Student: The target is a bacterial START-like domain-containing protein, with this sequence: MKEKFELEYLLKTSLRVLDNMIGSPSGLSEWFADNVTVRDDMYSFEWDGAIEKARLLTRKMNSKMKFKWVEDEENEDDYYFEMNIDIDPMTGIASLKIVDFGFPEDIESAKMLWEQQINDLKRIIGA

The starting minibinder is: VPLEPRGRYGILWALNAQLEYEARGLPPDTPERAQVDRRFLVAFRERHGDAAFERLLRLIRPRQ

Tutor: Every structure and binding outcome here is a prediction from a modeled complex, not a measurement.

Student: Is the binder's Gly7Leu variant predicted to bind more strongly?

Tutor: No, it is predicted to bind more weakly, so the start remains the working design. A flexible loop residue gains a bulky side chain, but neither version has a reliable placement on the target, so contacts cannot explain the loss.

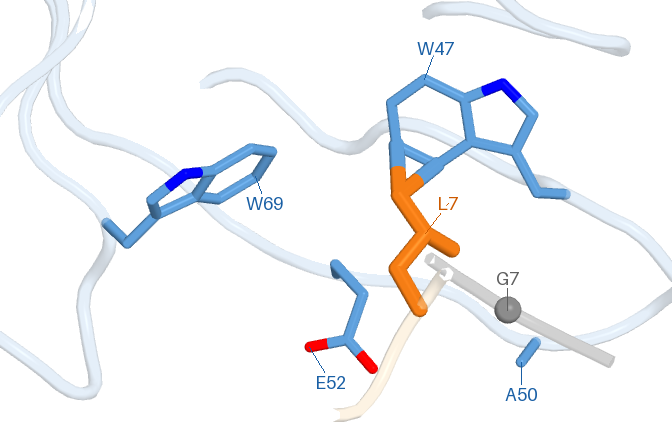
Gly7Leu near target Trp47, Ala50, Glu52 and Trp69, with the old side chain gray, the new one orange and target residues blue. Only one of the repeated predictions is pictured each time, with dashes for its possible hydrogen bonds; the description keeps to bonds found in a majority of the models.

Student: What is the expected effect of Arg8Thr?

Tutor: It is expected to diminish binding, so Arg8 stays. The binder's first helix trades a long cation for a short, branched side chain that suits helices less well. Either difference might matter, but the binding geometry remains uncertain.

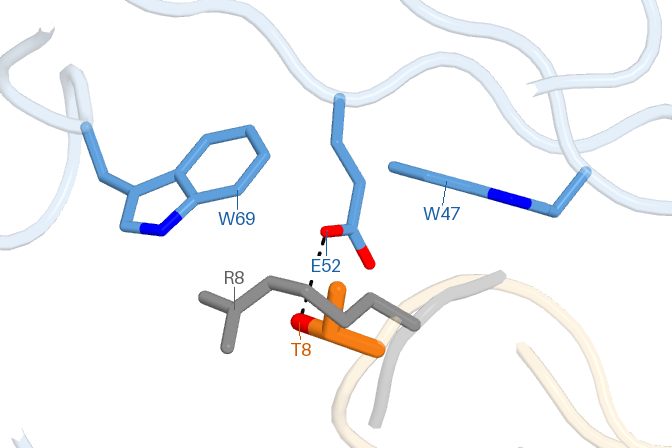
Arg8Thr with target Trp47, Glu52 and Trp69.

Student: Does His48Gly weaken or strengthen binding?

Tutor: It weakens predicted binding and is dropped. Glycine removes a ring from the binder's second helix and may loosen that helix, though again there are no trustworthy contacts to compare.

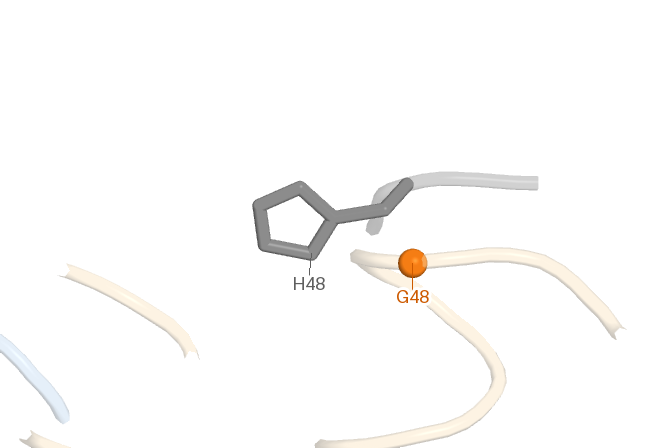
His48Gly, with the old binder laid onto the new pose and no target residue near enough to draw.

Student: Does Ile11Arg make this a better binder?

Tutor: Yes, the prediction improves, and this becomes the working design. Where the isoleucine version has no clear placement, Arg11 in the first helix lies against target Trp47 and Leu113 and forms a salt bridge with target Asp48. Arginine plausibly suits this spot because its long stem covers nonpolar surface while its positive tip reaches an acidic neighborhood.

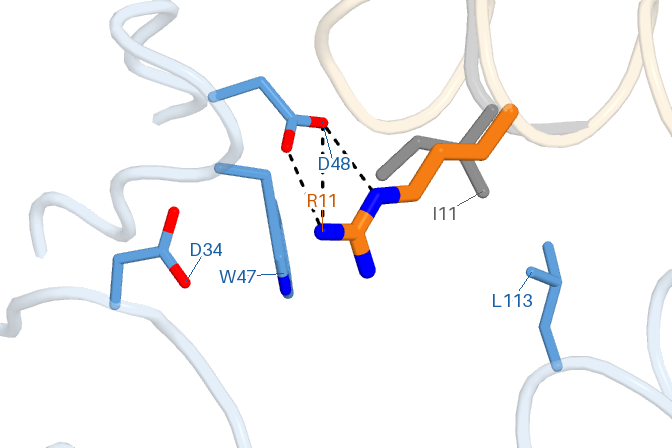
Ile11Arg with target Asp34, Trp47, Asp48 and Leu113.

Student: True or false: with Arg47Gln, the binder no longer binds as well as the working design.

Tutor: False; it is predicted to bind about as well, and Arg47 stays. Both side chains reach from the second helix to target Phe103 and Glu105. Glutamine exchanges a salt bridge with target Asp106 for a hydrogen bond to Glu105, while binder Leu19 gains contact with target Ser109. These changes may offset one another.

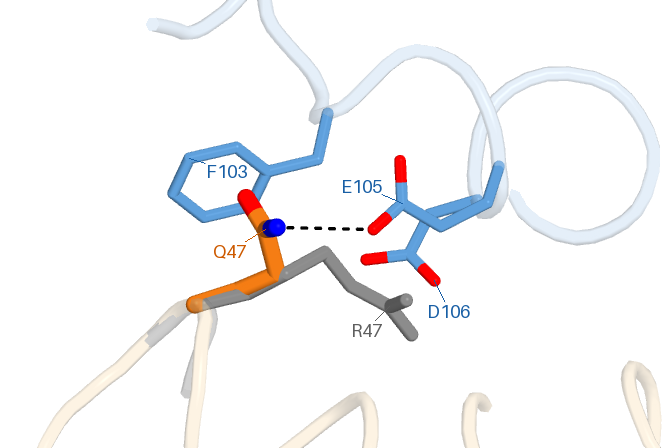
Arg47Gln with target Phe103, Glu105 and Asp106.

Student: Do Leu12Phe and Asn16Asp together reduce affinity?

Tutor: Yes, predicted affinity falls sharply, and both are rejected. In the first helix, Leu12 nestles against target Asp106, Ser109, Ala110 and Leu113, while binder Asn16 hydrogen-bonds to Asp106 and Ser109. The variant has no dependable pose. The ring may crowd the site, or the new acid may repel Asp106; this trial cannot separate them.

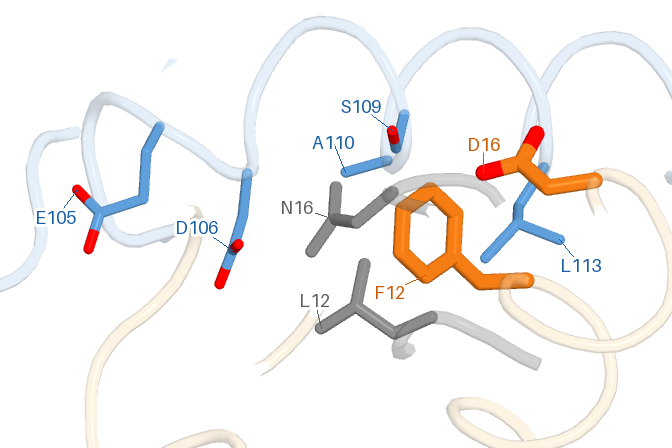
Leu12Phe and Asn16Asp with target Glu105, Asp106, Ser109, Ala110 and Leu113.

Student: Is the Arg8His variant predicted to bind more strongly?

Tutor: No, modeled binding is weaker, so arginine stays. Binder Arg8 rests against target Trp47 and Trp69 and forms a salt bridge with target Glu52. With histidine, the placement becomes uncertain. Being shorter and mostly neutral, it probably cannot serve both the aromatic rings and the acid.

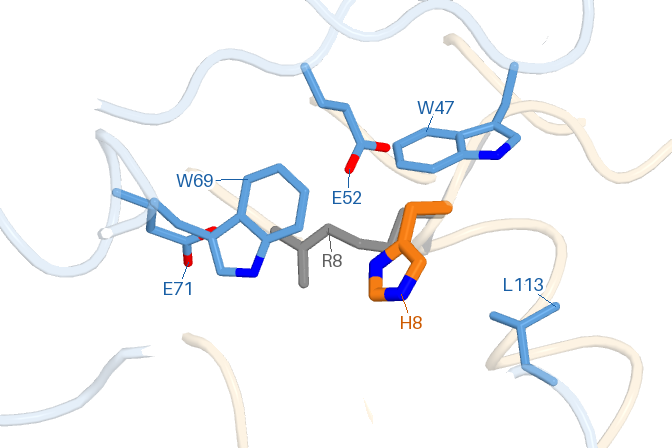
Arg8His with target Trp47, Glu52, Trp69 and Glu71.

Student: What effect is expected from Arg6Pro with Leu15Glu?

Tutor: They are expected to diminish binding greatly, and neither is kept. The binder's loop residue Arg6 touches target Asp48, and its first-helix Leu15 meets target Ser109, Met112 and Leu113. Afterward, no reliable arrangement emerges. Proline could distort the loop, and glutamate could bring charge onto a largely nonpolar patch, but neither is tested alone.

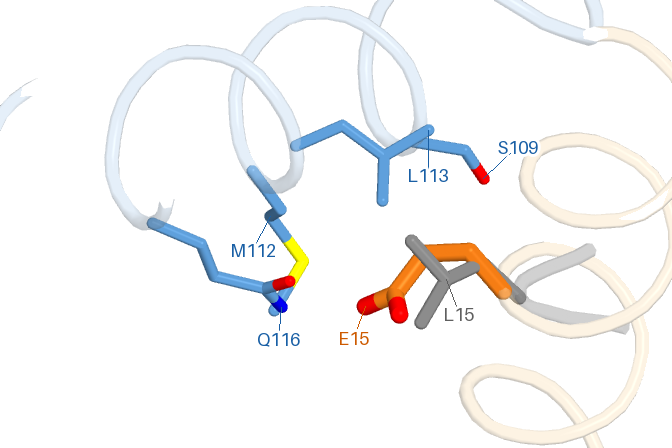
Leu15Glu with target Ser109, Met112, Leu113 and Gln116.

Student: Does Arg11Tyr weaken or strengthen binding?

Tutor: It weakens predicted binding severely and is discarded. Arginine's contacts with target Trp47, Leu113 and Asp48 give way to an uncertain pose. Bulk alone seems insufficient, since tyrosine is large but lacks arginine's flexibility and charge.

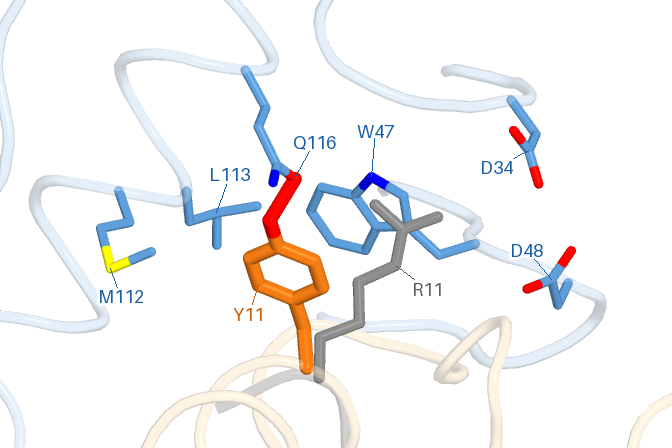
Arg11Tyr with target Trp47, Asp48, Met112 and Leu113.

Student: Does Arg11Asn make a better binder?

Tutor: No, it is predicted to make a far worse one, so Arg11 remains. Again the binder cannot be placed with confidence. Asparagine is polar but short and neutral, so it probably replaces neither the packing against target Trp47 and Leu113 nor the attraction to target Asp48.

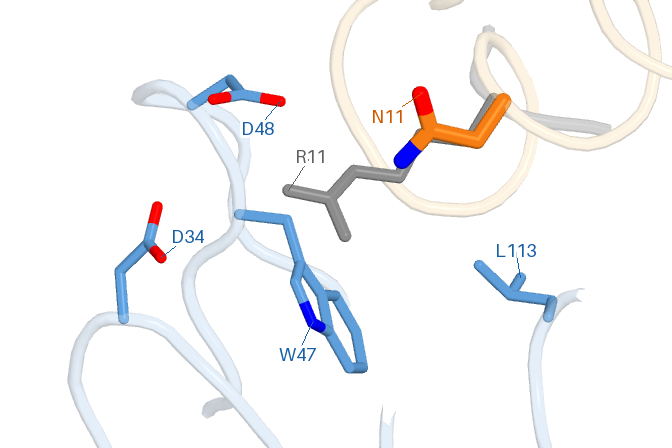
Arg11Asn with target Asp34, Trp47, Asp48 and Leu113.

Student: True or false: Leu59Gln leaves the binder weaker than the working design.

Tutor: False; it is predicted to bind better, and the mutation is carried forward. Leu59, in the binder's third helix, only grazes target Ala50. Glutamine settles against Ala50 and hydrogen-bonds to target Glu52, which a hydrocarbon side chain cannot do. That apparently outweighs a lost backbone hydrogen bond between binder Gly7 and target Asp48.

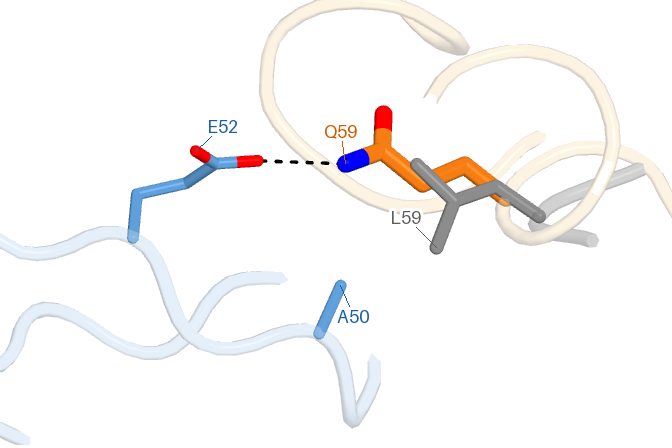
Leu59Gln with target Ala50 and Glu52.

Student: Do Leu15Ala and Ala43Arg reduce affinity?

Tutor: No, computed affinity increases, and both join the working design. Alanine keeps leucine's contacts with target Ser109 and Leu113 but not Met112. Position 43, in the second helix, has no persistent target contact either way. Elsewhere, binder Arg8 gains a backbone hydrogen bond with target Glu52, and binder Arg47 a salt bridge with target Glu105, while binder Leu12 leaves Ser109 and Leu113. The binder may be settling differently, but neither mutation can take sole credit.

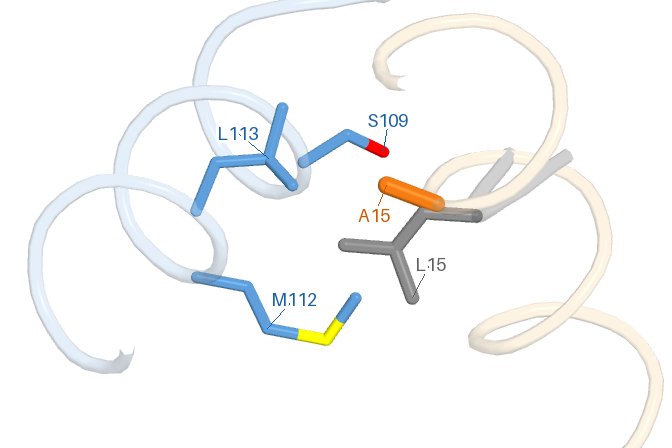
Leu15Ala with target Ser109, Met112 and Leu113.

Student: Is Arg11Ala predicted to give stronger binding?

Tutor: No, predicted binding is weaker, and arginine is retained. Alanine still touches target Leu113 but loses target Trp47, and binder Arg8 loses its backbone hydrogen bond with target Glu52. In this working design, binder Arg11 has no salt bridge with target Asp48, which suggests that its reach to Trp47 matters in its own right.

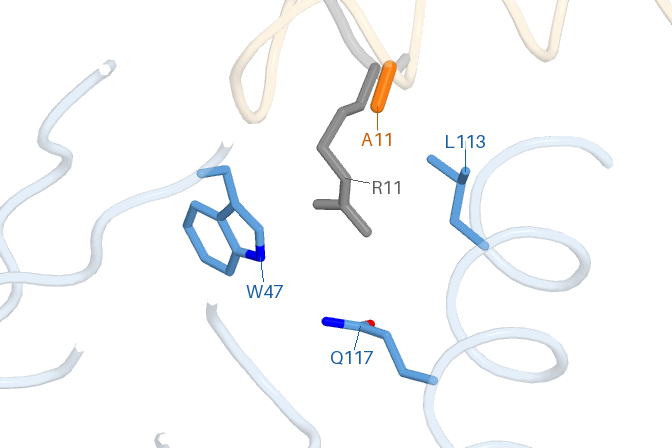
Arg11Ala with target Trp47, Leu113 and Gln117.

Student: Briefly, what should Ala51Pro do to binding?

Tutor: It is expected to have little effect and is not adopted. Neither residue at this third-helix position steadily touches the target. Binder Arg43 gains contact with target Glu105 while binder Arg47 loses its salt bridge with target Asp106, perhaps an even trade.

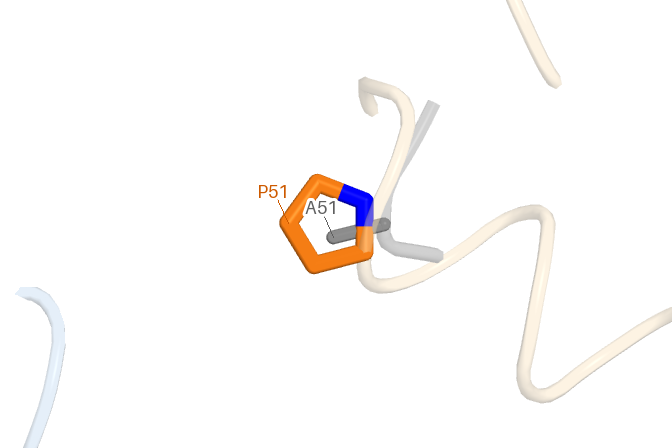
Ala51Pro, with no target residue close enough to show.

Student: Does Glu4Asp weaken or strengthen binding?

Tutor: Neither; predicted binding is about steady, and Glu4 stays. Both residues put a negative charge on the binder's loop near target Asp48, so shortening the side chain leaves the like charges close together.

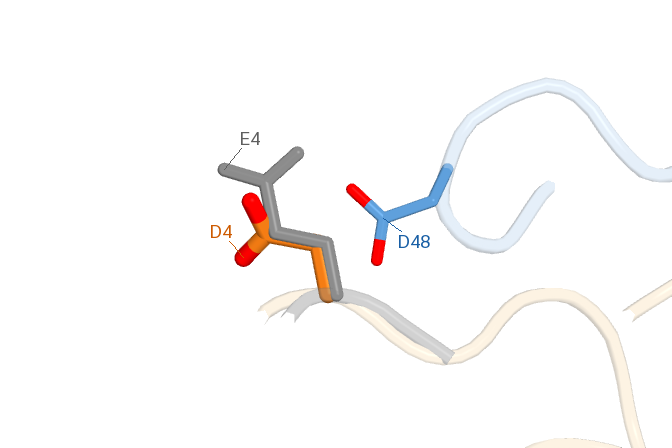
Glu4Asp with target Asp48.

Student: Do Ala15Leu and Arg61Asn make this a better binder?

Tutor: No, the prediction is far worse, and both are dropped. Leucine regains target Met112, while the binder's loop position 61 has no lasting contact before or after. Binder Gly7 and Arg11 recover their bonds to target Asp48, but binder Arg8 loses its backbone hydrogen bond with target Glu52. These contacts do not readily explain so large a fall. Both comparisons of leucine and alanine at position 15 favor the alanine design, but each includes a second mutation.

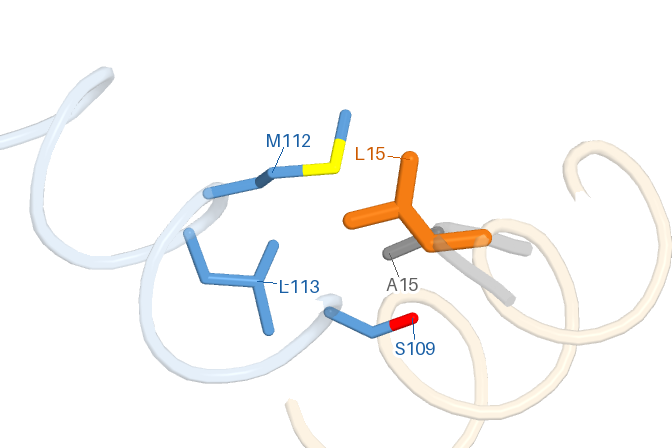
Ala15Leu with target Ser109, Met112 and Leu113.

Student: True or false: with Arg39Asp, the binder binds less well.

Tutor: False; modeled binding improves, and this becomes the working design. Neither residue at this second-helix position holds a target contact, so the effect is probably indirect. Binder Arg43 gains a salt bridge with target Glu105, and binder Leu12 and Gln18 now touch target Ser109 and Met112, respectively. Binder Asn16 loses hydrogen bonds to target Asp106 and Ser109, though its backbone bond with Ser109 remains. Aspartate may help orient Arg43, one helical turn away.

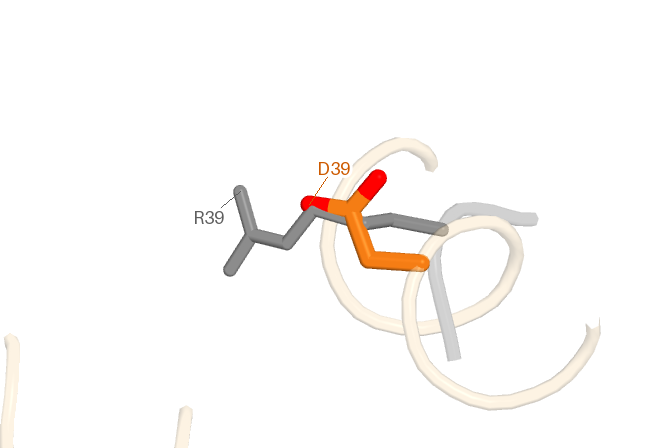
Arg39Asp, with no target residue within drawing range.

Student: Does Tyr9Asn reduce affinity?

Tutor: Yes, predicted affinity drops steeply, so tyrosine stays. From the binder's first helix, Tyr9 both leans on and hydrogen-bonds to target Glu71. Asparagine makes no stable contact, probably because it is too short. Binder Arg8, Leu12 and Gln18 also lose contacts, and gains at binder Asn16 and Gln59 apparently do not compensate.

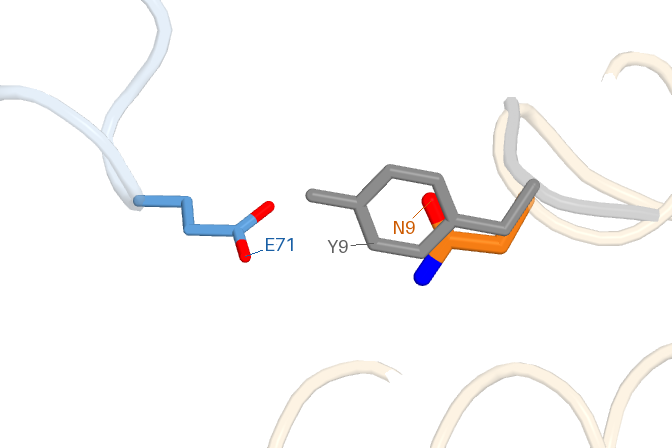
Tyr9Asn with target Glu71.

Student: Which design ranks best overall?

Tutor: The one carrying Ile11Arg, Leu15Ala, Arg39Asp, Ala43Arg and Leu59Gln. It has a confidently modeled interface and is predicted to bind far better than the start. Its sequence is: VPLEPRGRYGRLWAANAQLEYEARGLPPDTPERAQVDRDFLVRFRERHGDAAFERLLRQIRPRQ

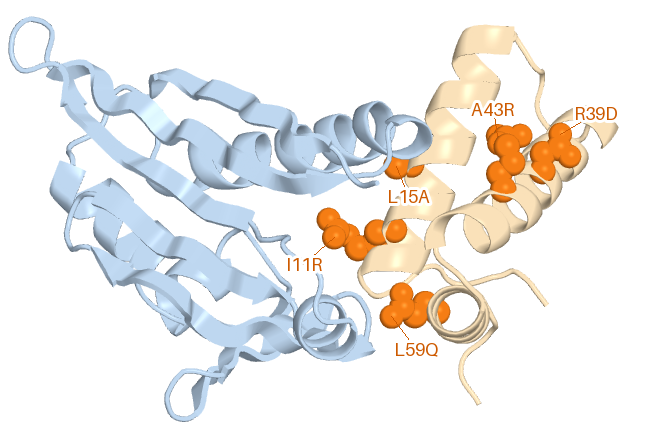
The final complex, with the target pale blue, the binder pale orange and side chains that differ from the start as orange spheres.

Student: What does this target want from a binder?

Tutor: The predictions favor long side chains that cover its tryptophans and complement its acids. On the binder's first helix, that means Arg8 against target Trp47, Trp69, Glu52 and Glu71, Tyr9 reaching target Glu71, and Arg11 across target Trp47 and Leu113. Further along, nonpolar binder residues Leu12, Ala15 and Leu19 meet the target helix around Ser109, though none is tested alone.

Around that core, the favored design offers positive charges and hydrogen-bond donors. Binder Arg43, Arg47 and His48 face the target's Glu105 and Asp106 patch, with glutamine tolerated at position 47, while binder Arg55 and Gln59 engage target Glu52. Away from the contact surface, aspartate is favored over arginine at binder position 39.

The predictions argue against shortening binder residues 8, 9 or 11, putting tyrosine at 11, replacing Gly7 with leucine, or reducing His48 to glycine. Less certainly, because the mutations come in pairs, they disfavor proline at 6, more bulk at 12 or 15, acids at 15 or 16, and asparagine at 61.